Q: The target is an aldehyde-activating protein from Pseudomonadota, and the binder is an antibody Fv.

Target: MITGSCLCGEVSYEMEESKAGSAFHCHCSDCKKVTGSGKATVVEISENDIEIFGKCKTFEKLGSDGSHVRRAFCPICGSQMFTFVRENVGALFVKVGTMDCSSWIRPVATCWASSASPWSPPDENIKTYQGNPPPG

Starting design: VH: QITLKESGPTLVKPTQTLTLTCTVSGFKLSLFSVHWIRQPPGKALEWLGVILSRGETSYNAAFMSRLTITKDNSKNQVVLTMNNMDPVDTATYYCARNAHVTYYLFYWGQGTLVTVSS VL: DIQMTQSPSSLSASVGDRVTITCKASQDIDTELAWYQQKPGKAPKLLIYDAIYRNTGVPDRFSGSGYGTDFTFTISSLQPEDIATYFCQQGEEEPLTFGQGTKLEIK

The two are predicted to dock like this:
């Protein structure tokens, strides 16, 4: 059982490790702005495999590929919790930094290395894309 | 292919207890909340309450004294019970599901009209 | 409880017209507002969430705007299939509350 929460605890979640999809790093400018950091790290999961408690505020912006990216954050403490992509129906991405124990996370790729800041370079041990991975 | 469907009696006599069942498909009741809403003929929608993934409930104060929402996760069923029905309770009753983290009702049942009369 | 006041209560317009419906909240709800379409004998259908975002499959002619207490729903070019009742809902807090609706008819 994997658990996580926002800083103040008002938003929390539970999921099984075995239900997690792929994890990724993203250095795009949107991810840097929403985290206040050099990147975001997320793990994909089906909406049918995660239990979420609490209400978030959301902000929606078009991604560079034209997808509708909706980012959910705690209205009390501001912690970035989840990303929903309208075009990726039935799934969501959990911000790994909100997990209570995340040592099991194994990112398979880094996206948007072209936007990485010099002070937060991409992990050289992980497959790296200059933008989004190619389709297909 | 998320679906919700209300079933139960369409006619109830005053003072009787109404029991409606919402049968769901395409999602797990153990992970999502389900709401009950009603609409009197020609009038605004009224939110009745919600049952959360873990079975906790929250009710509209206007109805809470006579309202109970329960569920059976294994049967994919959410049950509304409303005591002491009155003709003013005549309405179409809906069950609906929100998306994670929001109070917007993305998925609705077709609704069932319940008439309360002698 | 947050009260939602909607105007007008009914509206008659011609195909191709721009239609505007307003919704006012009794207290600041930031952008926590949805718009629904309900056709006779049918369940409501969510069109707009968070005041401005169209739900999947909703045509571009439907739009929303506003924040705080004053919100607007617009159909840019009315189509025959848009005959319905439209209403707002605040998503800020429980109990969820709805506007009384605007019945839209075609001339």
């Amino acid at each position: 059982m994997i658990t996580g929460s926002c800083l103040c605890g008002e938003v929390s979640y539970e999921m099984e490790e075995s239900k997690a999809g792929s994890a990724f790093h993203c250095h795009c400018s949107d991810c840097k702005k929403v985290t206040g950091s050099g990147k975001a790290t997320v793990v994909e999961i089906s909406e049918n495999d995660i239990e979420i408690f609490g209400k978030c505020k959301t902000f929606e912006k078009l991604g560079s590929d034209g997808s509708h990216v909706r980012r959910a954050f705690c209205p009390i403490c501001g912690s970035q919790m989840f990303t929903f992509v309208r075009e990726n129906v039935g799934a969501l991405f959990v911000k790994v930094g909100t997990m209570d124990c995340s040592s099991w996370i194994r990112p398979v790729a880094t996206c948007w290395a072209s936007s990485a800041s010099p002070w937060s370079p991409p992990d050289e041990n992980i497959k790296t894309y200059q933008g989004n991975p190619p389709p297909g | 292919q998320i679906t919700l469907k209300e079933s139960g009696p369409t006619l109830v006599k005053p003072t009787q207890t109404l029991t409606l069942t919402c049968t769901v498909s395409g999602f797990k009741l153990s992970l999502f909340s389900v709401h009950w809403i009603r609409q009197p003929p020609g009038k605004a929608l009224e939110w009745l309450g919600v049952i959360l993934s873990r079975g906790e409930t929250s009710y509209n104060a206007a109805f809470m004294s006579r309202l109970t929402i329960t569920k059976d996760n294994s049967k994919n069923q959410v049950v509304l019970t409303m005591n002491n029905m009155d003709p003013v309770d005549t309405a179409t009753y809906y069950c609906a599901r929100n998306a994670h983290v929001t109070y917007y009702l993305f998925y609705w049942g077709q609704g069932t009209l319940v008439t309360v009369s002698s | 409880d947050i009260q939602m006041t909607q105007s007008p209560s009914s509206l008659s317009a011609s195909v191709g017209d721009r239609v505007t419906i307003t919704c006012k909240a009794s207290q600041d709800i930031d952008t926590e507002l949805a718009w629904y379409q309900q056709k006779p004998g049918k369940a409501p259908k969510l069109l707009i969430y968070d005041a401005i975002y169209r739900n999947t499959g909703v045509p571009d002619r439907f739009s929303g705007s506003g924040y705080g207490t004053d919100f607007t729903f617009t159909i840019s070019s009315l189509q025959p299939e848009d005959i319905a009742t439209y209403f707002c809902q605040q998503g800020e807090e429980e109990p969820l509350t709805f506007g009384q609706g605007t019945k839209l008819e075609i001339k």

How does this design sit?

A: Every structure and outcome here is computed, not measured in an assay. Numbering runs sequentially along each chain.

The heavy chain meets an acidic patch: its Lys28 pairs with target Asp49, its Arg54 with target Glu14 and Glu51, and its Arg97 with target Glu47. Heavy His100 and Val101 reach target Phe84, and the valine also forms a backbone hydrogen bond with target Cys56. Light Asp30 and Glu32 face the basic patch of target Lys55 and Lys57, while light Tyr49 and Tyr53 hydrogen-bond to target Glu60. This design is the first template, and any mutant that beats the template replaces it.

Q: What does heavy Tyr103Lys do?

A: It comes out far behind in the prediction. The tyrosine rests against target Lys55, whereas the mutant cannot be placed reliably. Swapping an aromatic ring for a positive charge beside that lysine probably costs packing and adds repulsion.

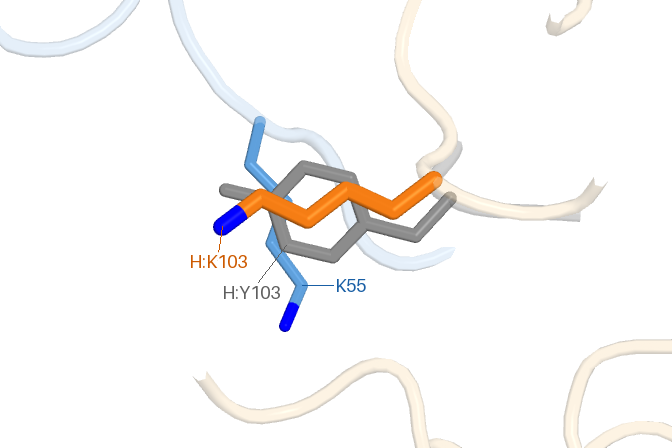
Heavy Tyr103Lys beside target Lys55, with the old side chain gray, the new one orange and the target's residues blue. Here and below, any dashes link polar atoms that lie close in one sampled model; only those that persist from model to model count as bonds in the text.

Q: And light Thr31Asn?

A: It scores above the template and replaces it. Threonine grazes target Lys57, and asparagine brushes target Thr58 as well. Such faint contacts do not really explain the gain.

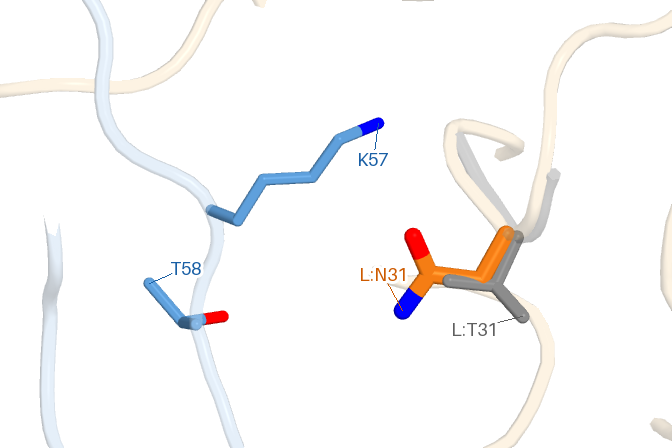
Light Thr31Asn with target Lys57 and Thr58.

Q: How does heavy Gly26Ala fare?

A: It is about level, so the template stays. Both residues only skim target Asn48, leaving the added methyl little to do.

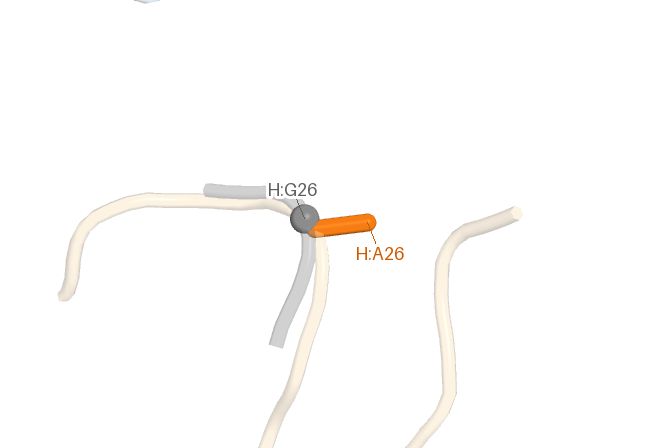
Heavy Gly26Ala, with no target residue close enough to draw.

Q: What about heavy Phe27His/Lys28Leu/Arg54Lys?

A: This is a much poorer predicted binder, with no dependable placement. Leucine cannot reproduce the salt bridge from heavy Lys28 to target Asp49, and lysine may not span target Glu14 and Glu51 as arginine does. Heavy Phe27 has only marginal contact with target Asn48, but the blame cannot be divided among the substitutions.

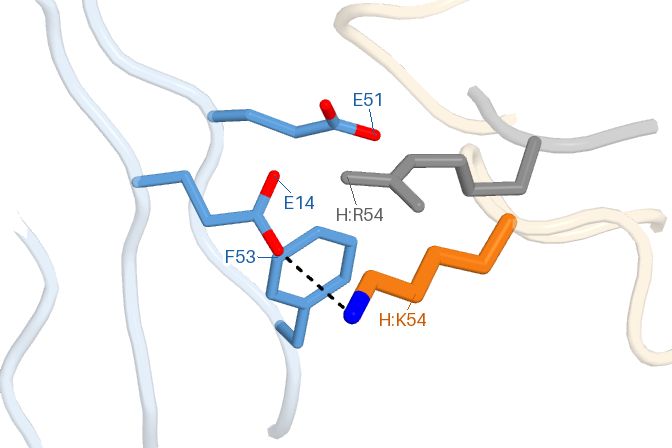
Heavy Arg54Lys with target Glu14, Glu51 and Phe53.

Q: And heavy Gly26Ser/Val101Leu with light Tyr49Glu?

A: The mutant scores below the template. Light Glu49 forms a salt bridge with target Arg70 but gives up the tyrosine's hydrogen bond to target Glu60. Heavy Leu101 keeps the valine's contacts and adds target Ile52, while heavy Ser26 stays peripheral. Elsewhere, heavy His100 loses target Phe84, and light Glu92 loses a salt bridge to target Lys57. Leucine may crowd its neighbor, though its effect is not isolated.

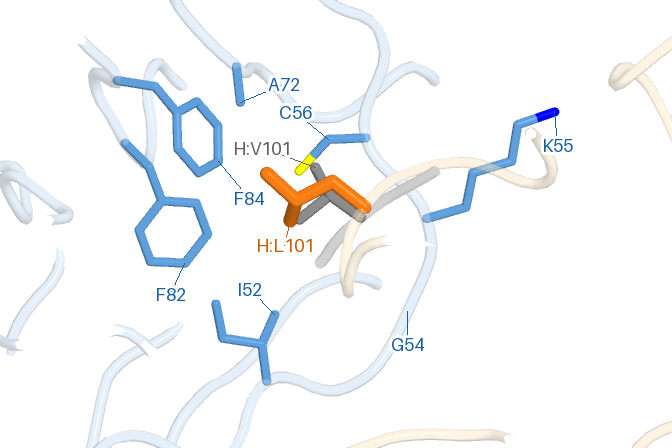
Heavy Val101Leu among target residues including Ile52, Cys56, Phe82 and Phe84.

Q: What happens with heavy Lys28Arg?

A: The prediction hardly moves, and lysine stays. Arginine keeps the salt bridge to target Asp49 and the hydrogen bond to the backbone of target Asn48, although heavy Leu31 loses some packing. Either positive side chain seems to serve.

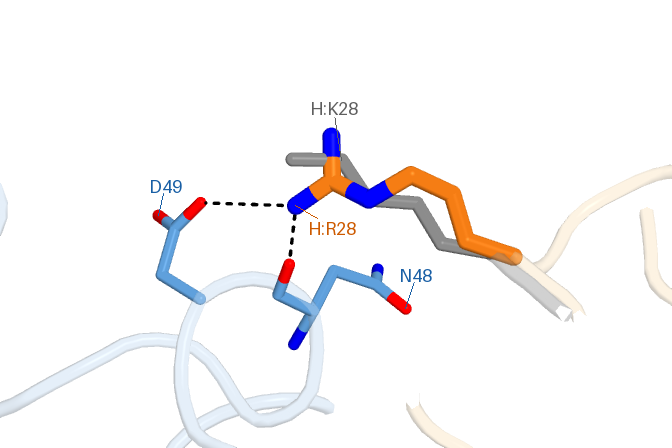
Heavy Lys28Arg with target Asn48 and Asp49.

Q: And light Asn31Asp?

A: It roughly ties with the template, which keeps asparagine. Aspartate just brushes target Thr58 and makes no salt bridge with nearby target Lys57, so its charge appears to go unused.

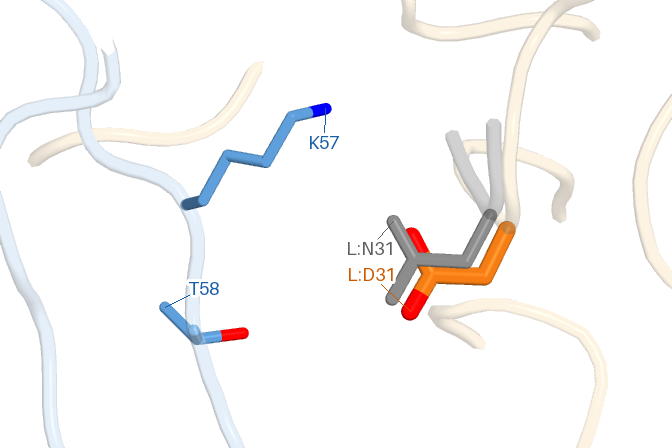
Light Asn31Asp with target Lys57 and Thr58.

Q: How does light Tyr53Arg compare?

A: It comes out behind in the prediction. Arginine gains a salt bridge with target Glu60 but loses the tyrosine's hydrogen bond to that residue's backbone. Packing also drops away between heavy Arg54 and target Glu51, and between heavy His100 and target Phe84. The new charge pair apparently does not repay these combined losses.

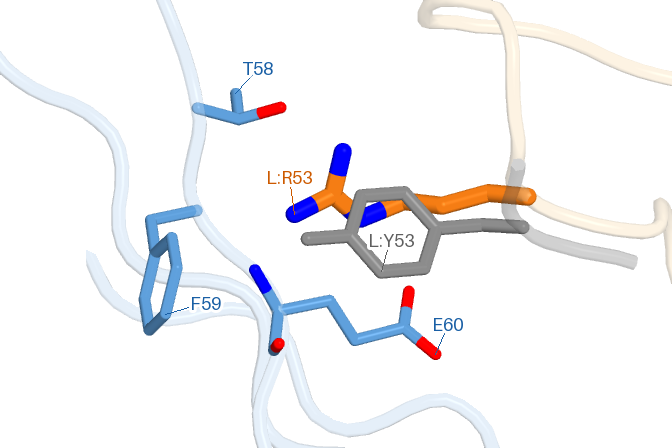
Light Tyr53Arg with target Thr58, Phe59 and Glu60.

Q: What about light Asp30Tyr/Asp50Leu/Gly91Glu?

A: It scores far below the template, and its position on the target is uncertain. In the template, light Asp30 pairs with target Lys57, light Asp50 hydrogen-bonds to target Thr58, and the backbone of light Gly91 bonds to target Lys55. Losing either aspartate could hurt, as could fitting a side chain where glycine has none.

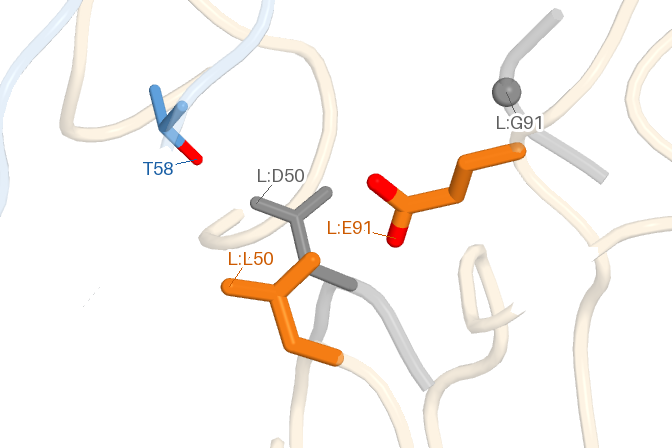
Light Asp50Leu/Gly91Glu with target Thr58.

Q: And heavy Arg97Lys?

A: The result is essentially unchanged, so arginine remains. The salt bridge with target Glu47 disappears and lysine finds no lasting contact, which suggests this bridge contributes little.

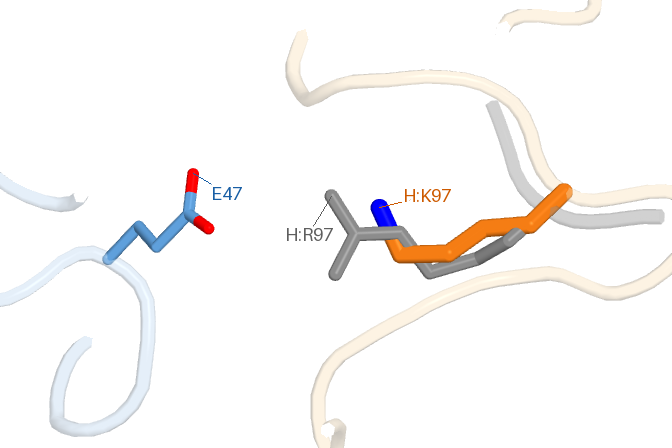
Heavy Arg97Lys with target Glu47.

Q: What does heavy Arg54Met do?

A: It makes a far poorer predicted binder, for which no trustworthy complex emerges. Arginine bridges target Glu14 and Glu51 while lying against target Phe53. Methionine offers a long side chain without the charge, so those salt bridges probably anchor this end of the interface.

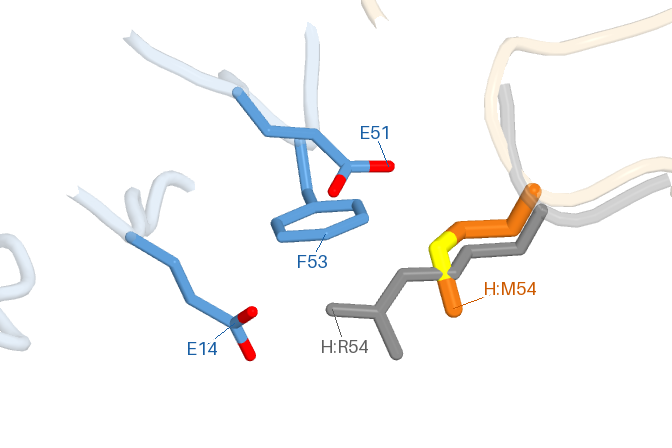
Heavy Arg54Met with target Glu14, Glu51 and Phe53.

Q: And heavy Ala99Asp?

A: It comes out far ahead in the prediction and becomes the template. Alanine has no stable contact, whereas aspartate forms a salt bridge with target Arg70. Heavy His100 gains packing against target Ile50 and a hydrogen bond to its backbone, and heavy Val101 reaches target Ile52. The new pair seems to seat the whole loop more snugly, outweighing the lost bridge between light Glu92 and target Lys57.

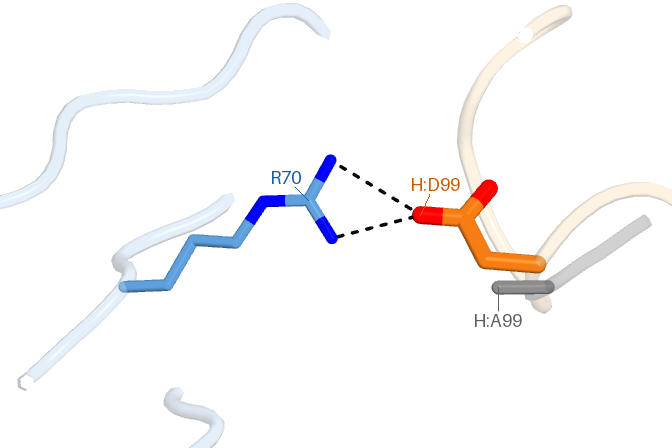
Heavy Ala99Asp with target Arg70.

Q: How about heavy Gly26Tyr/Leu52Arg with light Glu92Tyr?

A: This is a better predicted binder, and all three substitutions enter the template. Heavy Tyr26 still only grazes target Asn48, heavy Arg52 has no consistent contact, and light Tyr92 keeps the backbone hydrogen bond to target Lys55. Light Glu32 even loses its bridge to target Lys57. The contacts neither explain the gain nor single out a substitution.

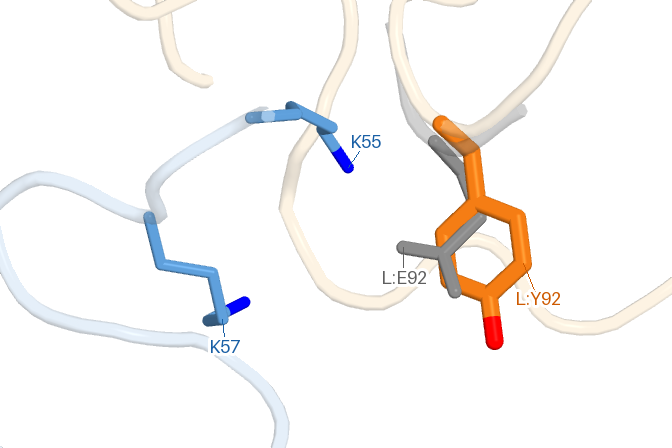
Light Glu92Tyr with target Lys55 and Lys57.

Q: And heavy Val101Leu with light Glu32Trp/Tyr53Asn?

A: That mutant scores far below the template. Tryptophan lies along target Lys55 to Lys57 but forfeits the salt bridge to Lys55, and asparagine drops the hydrogen bond to the backbone of target Glu60. Light Tyr49 also loses its bond to target Arg86. Leucine retains the valine's contacts, yet heavy His100 loses packing against target Ile50 and Phe84. That echoes the earlier leucine mutant, though neither tests it alone.

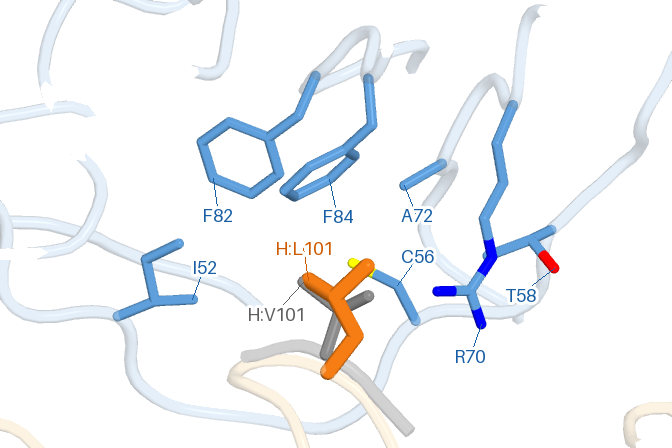
Heavy Val101Leu among target residues including Ile52, Cys56, Phe82 and Phe84.

Q: What happens with light Tyr53His?

A: It scores about even, and tyrosine stays. Histidine still leans on target Glu60 without the backbone hydrogen bond, and heavy Lys28 loses its salt bridge. New contacts may compensate: light Tyr49 settles against target Glu60, and light Asp50 pairs with target Arg70.

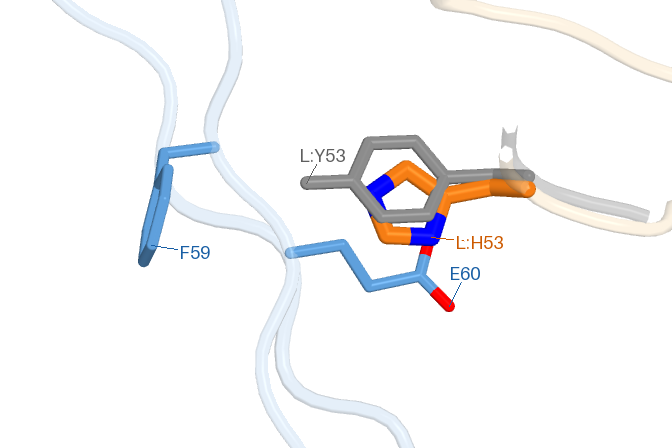
Light Tyr53His with target Phe59 and Glu60.

Q: And heavy Ser53Thr?

A: The prediction shows no real difference, so serine is kept. Either hydroxyl hydrogen-bonds to target Glu51. Heavy Lys28 loses its bridge to target Asp49 and heavy Leu31 its contact with target Ile50, at no evident cost.

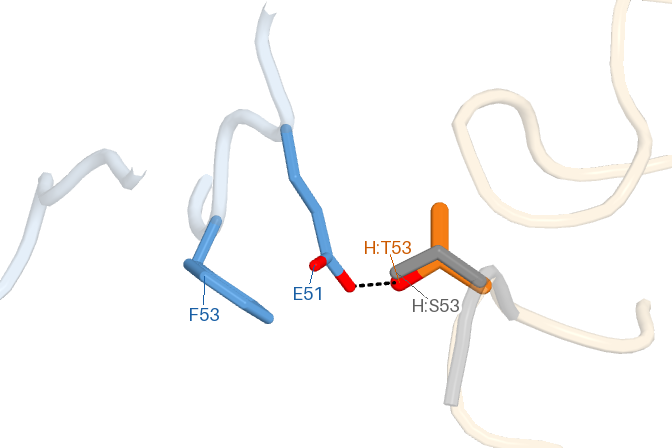
Heavy Ser53Thr with target Glu51 and Phe53.

Q: Which design ranks highest overall?

A: The one carrying heavy Gly26Tyr/Leu52Arg/Ala99Asp and light Thr31Asn/Glu92Tyr. It is a far better predicted binder than the start, with a confidently modelled interface.

Its sequence: VH: QITLKESGPTLVKPTQTLTLTCTVSYFKLSLFSVHWIRQPPGKALEWLGVIRSRGETSYNAAFMSRLTITKDNSKNQVVLTMNNMDPVDTATYYCARNDHVTYYLFYWGQGTLVTVSS VL: DIQMTQSPSSLSASVGDRVTITCKASQDIDNELAWYQQKPGKAPKLLIYDAIYRNTGVPDRFSGSGYGTDFTFTISSLQPEDIATYFCQQGYEEPLTFGQGTKLEIK

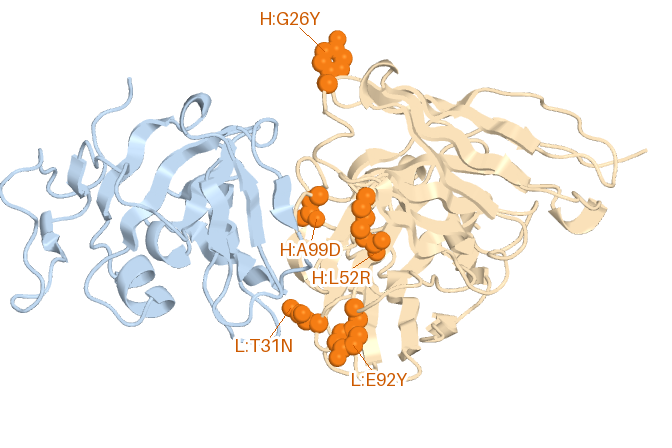
The whole final complex, target pale blue and binder pale orange, with side chains that differ from the start as orange spheres.

Q: What does this target want from a binder?

A: The predictions favor matched charges around a small hydrophobic center. The clearest cases are heavy Arg54, facing target Glu14 and Glu51, and heavy Asp99, facing target Arg70. Heavy His100 and Val101 cover the center around target Ile52 and Phe84. Rings are favored at heavy 103, against target Lys55, and at light 53, where tyrosine or histidine suits target Glu60. Acidic side chains at light 30, 32 and 50 and tyrosine at light 49 look worth keeping, though that evidence comes from combined substitutions. Heavy 28, 53 and 97 tolerate conservative changes.

The predictions disfavor removing the charge at heavy 54, putting positive side chains at heavy 103 or light 53 and, less certainly, enlarging heavy Val101 to leucine.